The starting design is a 94-residue minibinder that lays its four-stranded sheet against a BolA family transcriptional regulator from Alphaproteobacteria.

Target sequence: MLKAQRIEEALKKVFQESSIDIVNDSEAHRGHAGYTDGETHFKVSIKSSKFSGMSRLQKHRCVHEALGPKLLSEIHALELQLTED

Starting design: SKTLELLREILKENEVKILKLEDNEDDVYIYAYFKLKDPKKRGPEINIIVDKVNKEVYVYVLKEGLLAVSPAMREKALRVAKEIKERSLELLNQ

Backbone model:
Amino acid sequence: MLKAQRIEEALKKVFQESSIDIVNDSEAHRGHAGYTDGETHFKVSIKSSKFSGMSRLQKHRCVHEALGPKLLSEIHALELQLTED
Amino acid sequence: SKTLELLREILKENEVKILKLEDNEDDVYIYAYFKLKDPKKRGPEINIIVDKVNKEVYVYVLKEGLLAVSPAMREKALRVAKEIKERSLELLNQ
Repeated sequence: MLKAQRIEEALKKVFQESSIDIVNDSEAHRGHAGYTDGETHFKVSIKSSKFSGMSRLQKHRCVHEALGPKLLSEIHALELQLTED
Repeated sequence: SKTLELLREILKENEVKILKLEDNEDDVYIYAYFKLKDPKKRGPEINIIVDKVNKEVYVYVLKEGLLAVSPAMREKALRVAKEIKERSLELLNQ
């Protein structure tokens, strides 16, 4: 299973009825044949009422908990845009 | 803000490039990366959240990003993250 699909699956379990957008900036549609630092870079945007009353710190922590320690440890770079709905 | 001024100074001194910055009434958020000698590649990415309301600081660099770089860069990233956390907390508690 692709890492983007694993991220989406994990987030959908927690952010039901939410807008989730995942962009894999590291995967080059041009094709690449080697090592690059950016191959596991993801931008994740979530709009959710679940964030109501949360500080930014709490929102980030919530997303990290939803991904879980195993999946989170496999992500090279994660850019988050988290807004309440 | 005093928090933003502190963070900009630390990041500049350590060759960290800011990608996203939000200086709000309630918090300061910075998403940035450490520069590498090869300008085509990025070093570890760092997320910095200084919560002014709750007086909390969350600074993180993902494990795989640290493992992807040299031991020297890894040590620098961890030292800088610790410095940011400690000095930001000190400022919040003045």

Binder Y29, I49, Y58 and Y60 cover the target helix bearing R56, L57, H60 and H64. Binder E22 and D27 form salt bridges with target R56, and binder D51 hydrogen-bonds to target S55. Binder Y31, E45, L62 and E64 meet the target's stretch from L72 to E79. All structures and binding outcomes here are predictions, with no measurements behind them.

## E45Y

Does E45Y, in the binder's third strand, leave binding intact? Yes, and it greatly improves predicted binding. Glutamate rests only on target A77, whereas tyrosine also reaches H41 and H76, probably because its broad ring suits these histidines. Binder E64 gains a hydrogen bond to target H76. This variant becomes the incumbent, the design on which further changes are made.

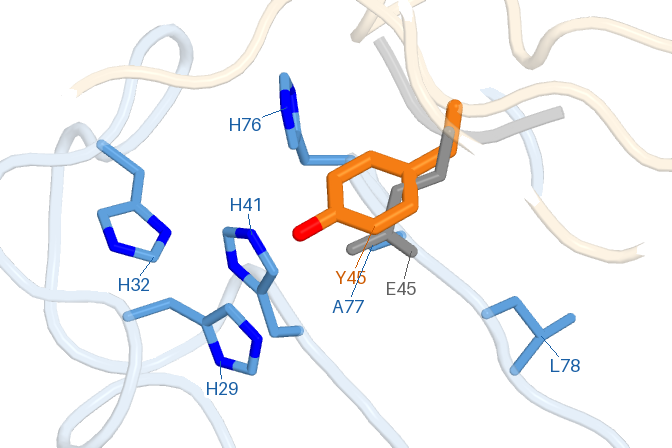
E45Y near target H41, H76 and A77, with the old side chain gray, the new one orange and target residues blue. Dashes in these pictures mark polar contacts in a single prediction; the discussion ignores those that don't recur across predictions.

## E22P/K41G/I49V

What does E22P/K41G/I49V do to binding? Predicted binding is sharply reduced, with no reliable placement on the target, so the incumbent stays. Proline removes an acid that pairs with target R56 and may distort the first strand. Glycine replaces a loop lysine that grazes the target, and valine shortens a side chain lying on target R56, L57 and H60. No one change can be blamed.

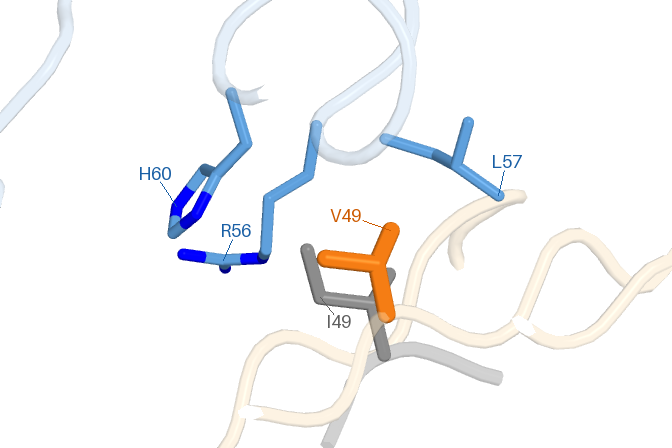
I49V, laid onto the earlier design's pose, beside target R56, L57 and H60.

## Y58A

Which way does Y58A, in the fourth strand, shift affinity? Upward; predicted affinity rises. Tyrosine touches target L57, H60, R61 and H64, while alanine keeps only L57. However, new salt bridges join binder K20 to target E79 and binder E56 to target R61, suggesting that removing the ring lets the sheet settle differently. Y58A is carried forward.

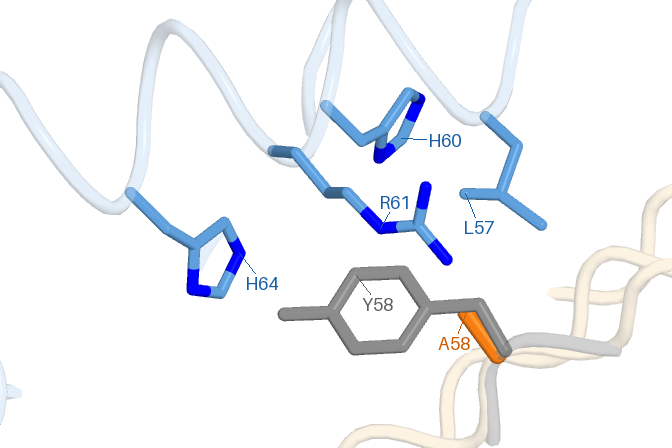
Y58A against target L57, H60, R61 and H64.

## E22K

Does binding survive E22K, in the first strand? Yes, predicted binding is essentially untouched. A salt bridge with target R56 gives way to two neighboring positive charges, yet binder D27 still pairs with that arginine and may cushion the loss. The incumbent keeps E22.

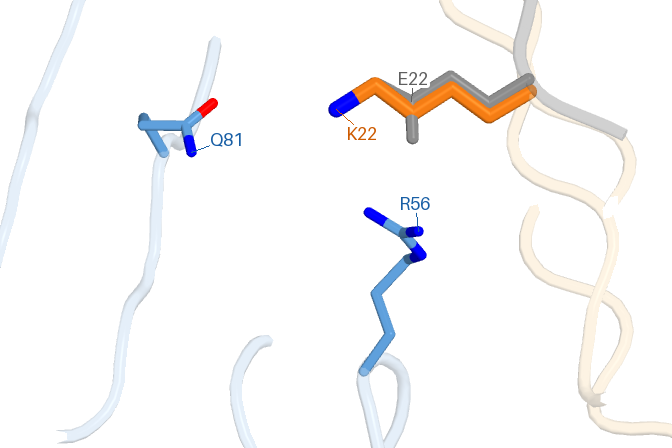
E22K near target R56 and Q81.

## D51F

What follows from D51F, in the third strand? Much weaker predicted binding. The ring leans on target S55 but cannot reproduce aspartate's hydrogen bond, and binder E56 loses its salt bridge with target R61. Bulk here may disturb the nearby fit. The change is dropped.

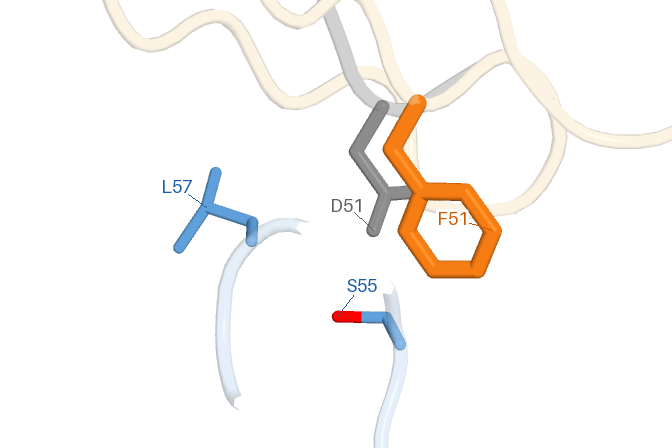
D51F beside target S55 and L57.

## K20R/L62Y/E64A

Where does K20R/L62Y/E64A move affinity? In neither direction, by prediction. Arginine preserves the salt bridge with target E79. The loop tyrosine trades target I75 and A77 for H76, L78 and a hydrogen bond to H64. Alanine still lies against target E74 through H76 and makes a backbone hydrogen bond with S73. These exchanges may offset one another, and the incumbent stands.

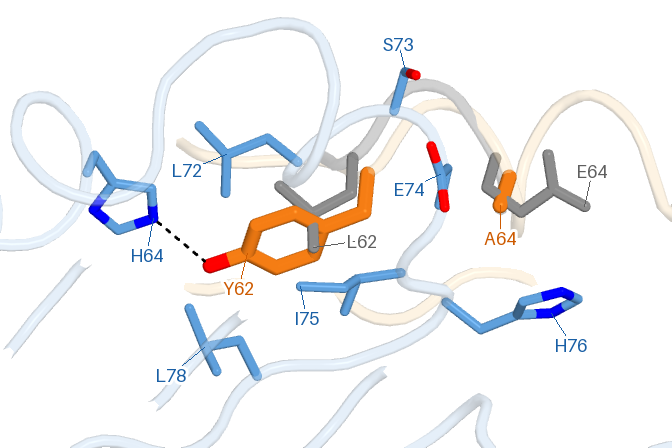
L62Y and E64A among target H64, S73, E74, I75, H76 and L78.

## D51I

Does D51I preserve binding? No, it severely impairs predicted binding. Isoleucine keeps aspartate's contact with target L57 but forfeits the hydrogen bond to S55, and binder E56 again parts from target R61. A bulky hydrophobic group seems ill-suited here, and D51 stays.

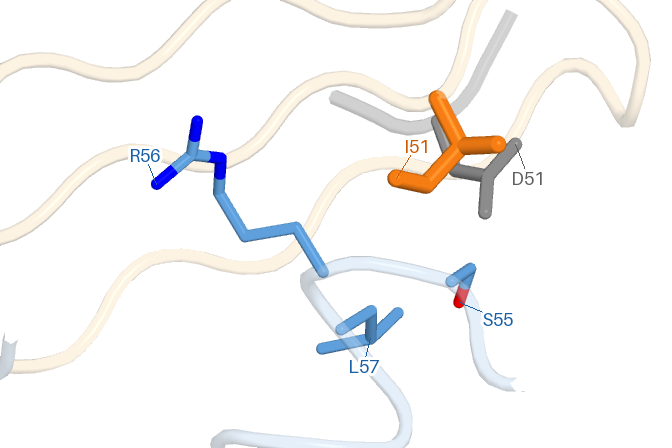
D51I beside target S55, R56 and L57.

## R42Y/N47T/Y60F

How does binding respond to R42Y/N47T/Y60F? It is predicted to strengthen. The loop arginine only skims target H29 and A33; tyrosine settles against H29 and H32, and binder Y42 and G43 gain backbone hydrogen bonds to target H76. Binder position 47 stays at the fringe of target H60, while phenylalanine extends its predecessor's contact with target H64 to H60 and R61. Either ring could help, but neither is tested alone. All three changes enter the incumbent.

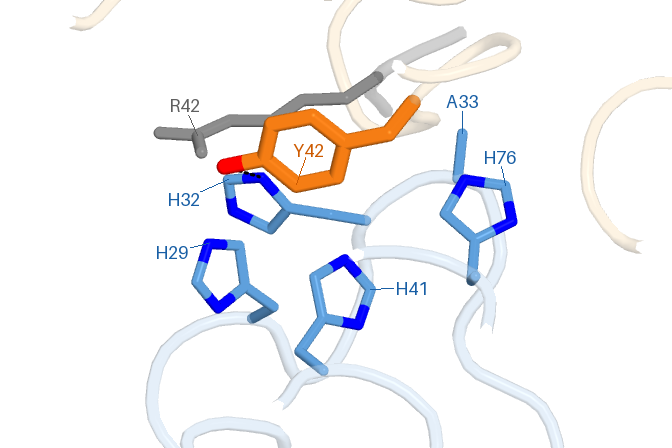
R42Y near target H29, H32, A33 and H76.

## I49L

In which direction does I49L, in the third strand, push affinity? Neither; computed affinity is about the same. Both side chains lie on target R56, L57 and H60, so this patch appears to accept either branching pattern. The incumbent retains isoleucine.

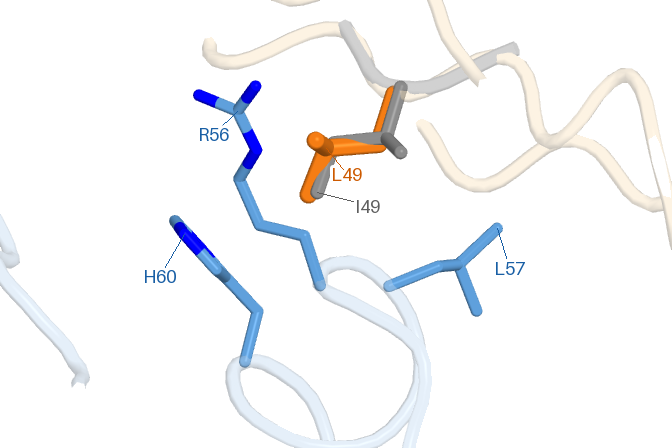
I49L against target R56, L57 and H60.

## Y45M

Does binding hold up under Y45M? No, predicted binding weakens. Methionine keeps target A77 but loses H41 and H76, and the backbone hydrogen bonds from binder Y42 and G43 to target H76 disappear. The ring may both cover the histidines and brace the adjacent binder loop. Y45 remains.

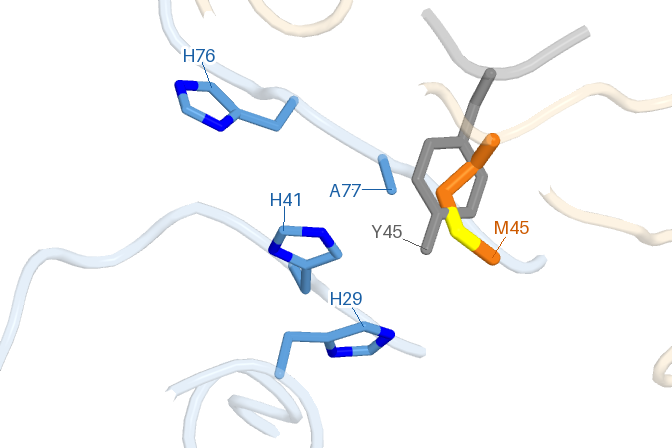
Y45M near target H41, H76 and A77.

## Y29A/E56R/F60Q

What is the consequence of Y29A/E56R/F60Q? Greatly reduced predicted binding, with no dependable model of the complex. Alanine removes a ring from target R56, arginine replaces the acid paired with target R61, and glutamine replaces a ring covering target H60, R61 and H64. Lost packing and charge repulsion are plausible causes that cannot be separated. None of the changes is kept.

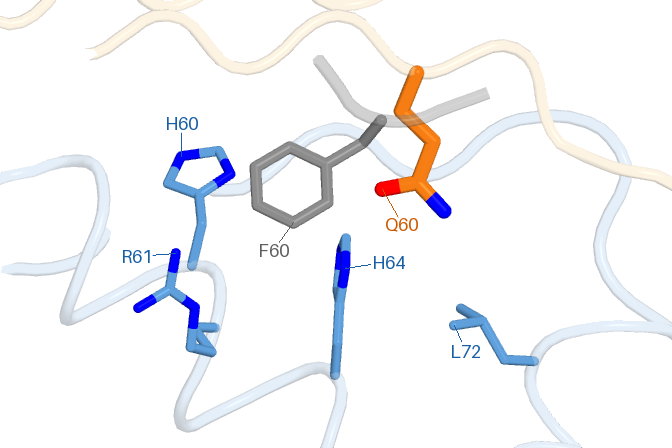
F60Q with target H60, R61, H64 and L72.

## E56D

Does E56D, in the fourth strand, move affinity up or down? Neither; affinity is expected to hold steady. The shorter acid still touches target L57 and pairs with R61, suggesting that exact length matters little. The incumbent keeps glutamate.

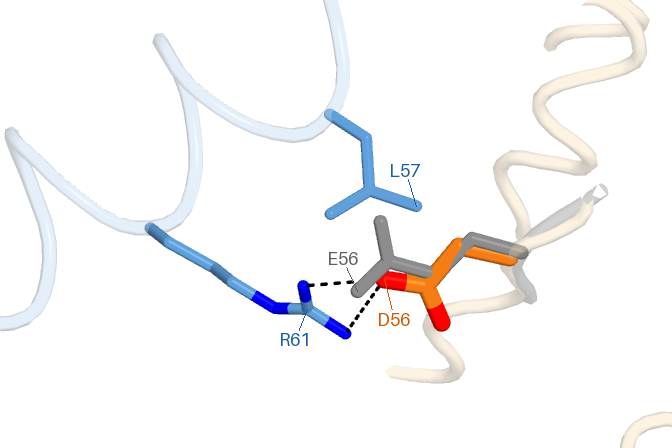
E56D beside target L57 and R61.

## D51S

Is binding intact after D51S? Yes, predicted binding hardly moves. Serine only brushes target L57 and lacks the hydrogen bond to S55, but binder E56 stays paired with target R61. That hydrogen bond thus looks dispensable, which points to hydrophobic bulk as the trouble with phenylalanine and isoleucine. The incumbent is unchanged.

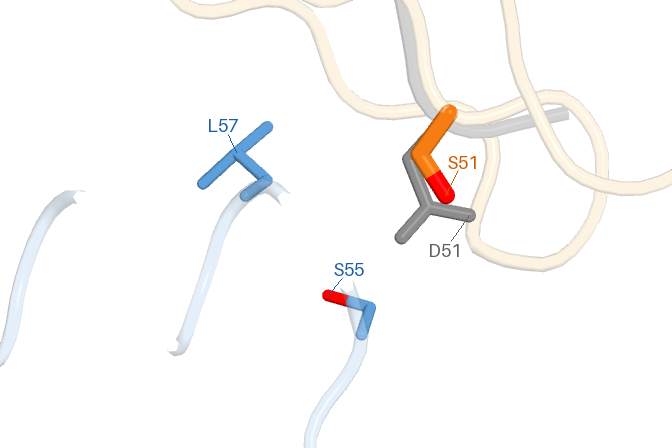
D51S beside target S55 and L57.

## Y31F

What effect does Y31F have, in the second strand? Predicted binding is essentially unaltered. Either ring rests on target L78 and E79, so the hydroxyl appears to add little. The incumbent retains tyrosine.

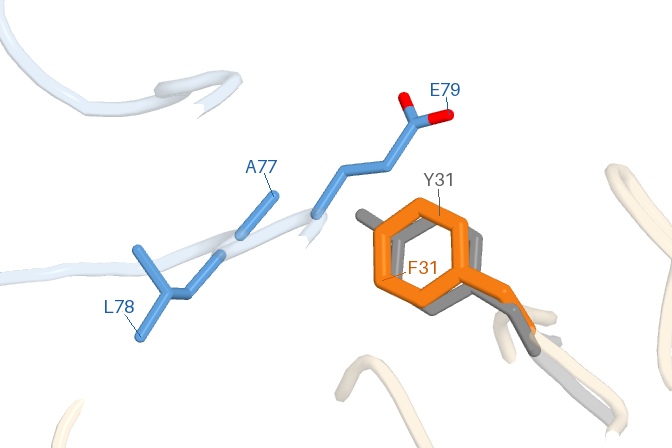
Y31F against target A77, L78 and E79.

## N54Q

Which way does the loop change N54Q tip affinity? Neither way; modelled affinity stays about level. Asparagine scarcely reaches target S55 and glutamine makes no lasting contact, as befits a peripheral position. The change is not adopted.

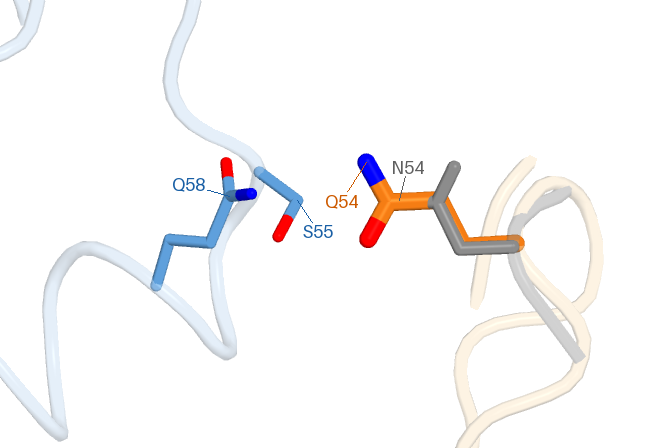
N54Q near target S55 and Q58.

## Y42A/Y45W/D51P

Does Y42A/Y45W/D51P leave binding intact? No, it impairs predicted binding. Alanine touches target G34 in place of H29 and H32, and loses the backbone bond to H76. Tryptophan keeps the partners of binder Y45. Proline loses touch with the target, and the salt bridge from binder E56 to target R61 breaks. The contacts cast suspicion on alanine and proline without isolating either. The incumbent stays.

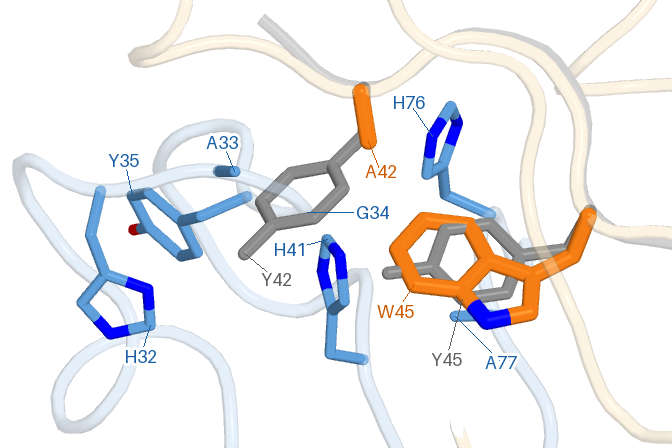
Y45W and Y42A among target H32, G34, H41, H76 and A77.

## What this target wants

The best design overall is R42Y/E45Y/N47T/Y58A/Y60F, which has a confidently modelled interface and is predicted to bind far better than the start.

Final sequence: SKTLELLREILKENEVKILKLEDNEDDVYIYAYFKLKDPKKYGPYITIIVDKVNKEVAVFVLKEGLLAVSPAMREKALRVAKEIKERSLELLNQ

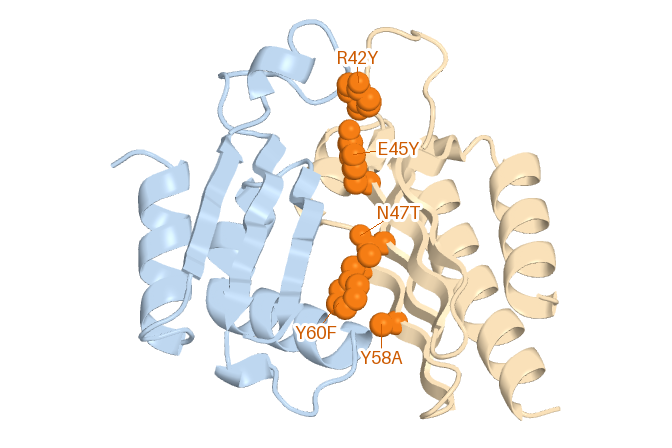
The final complex, with the target pale blue, the binder pale orange and side chains that differ from the start as orange spheres.

The predictions most clearly favor an aromatic ring at binder position 45, against target H41, H76 and A77, where tyrosine outdoes both glutamate and methionine. They also favor binder Y42 beside target H29 and H32 and binder F60 on the target helix, though only as a set with T47.

Along that helix, they favor a small side chain at binder position 58, isoleucine or leucine at 49, and aspartate or serine at 51. The best design also presents acids to target R56 and R61, although binder E22 appears expendable with D27 present, and either acid serves at binder position 56. Tyrosine or phenylalanine at binder position 31 covers target L78 and E79.

The predictions disfavor hydrophobic bulk at binder position 51, tyrosine at 58 and loss of the ring at 45. Combined changes also counsel caution with prolines in the strands, and with stripping rings from the face that meets the target helix while placing a positive charge opposite its R61.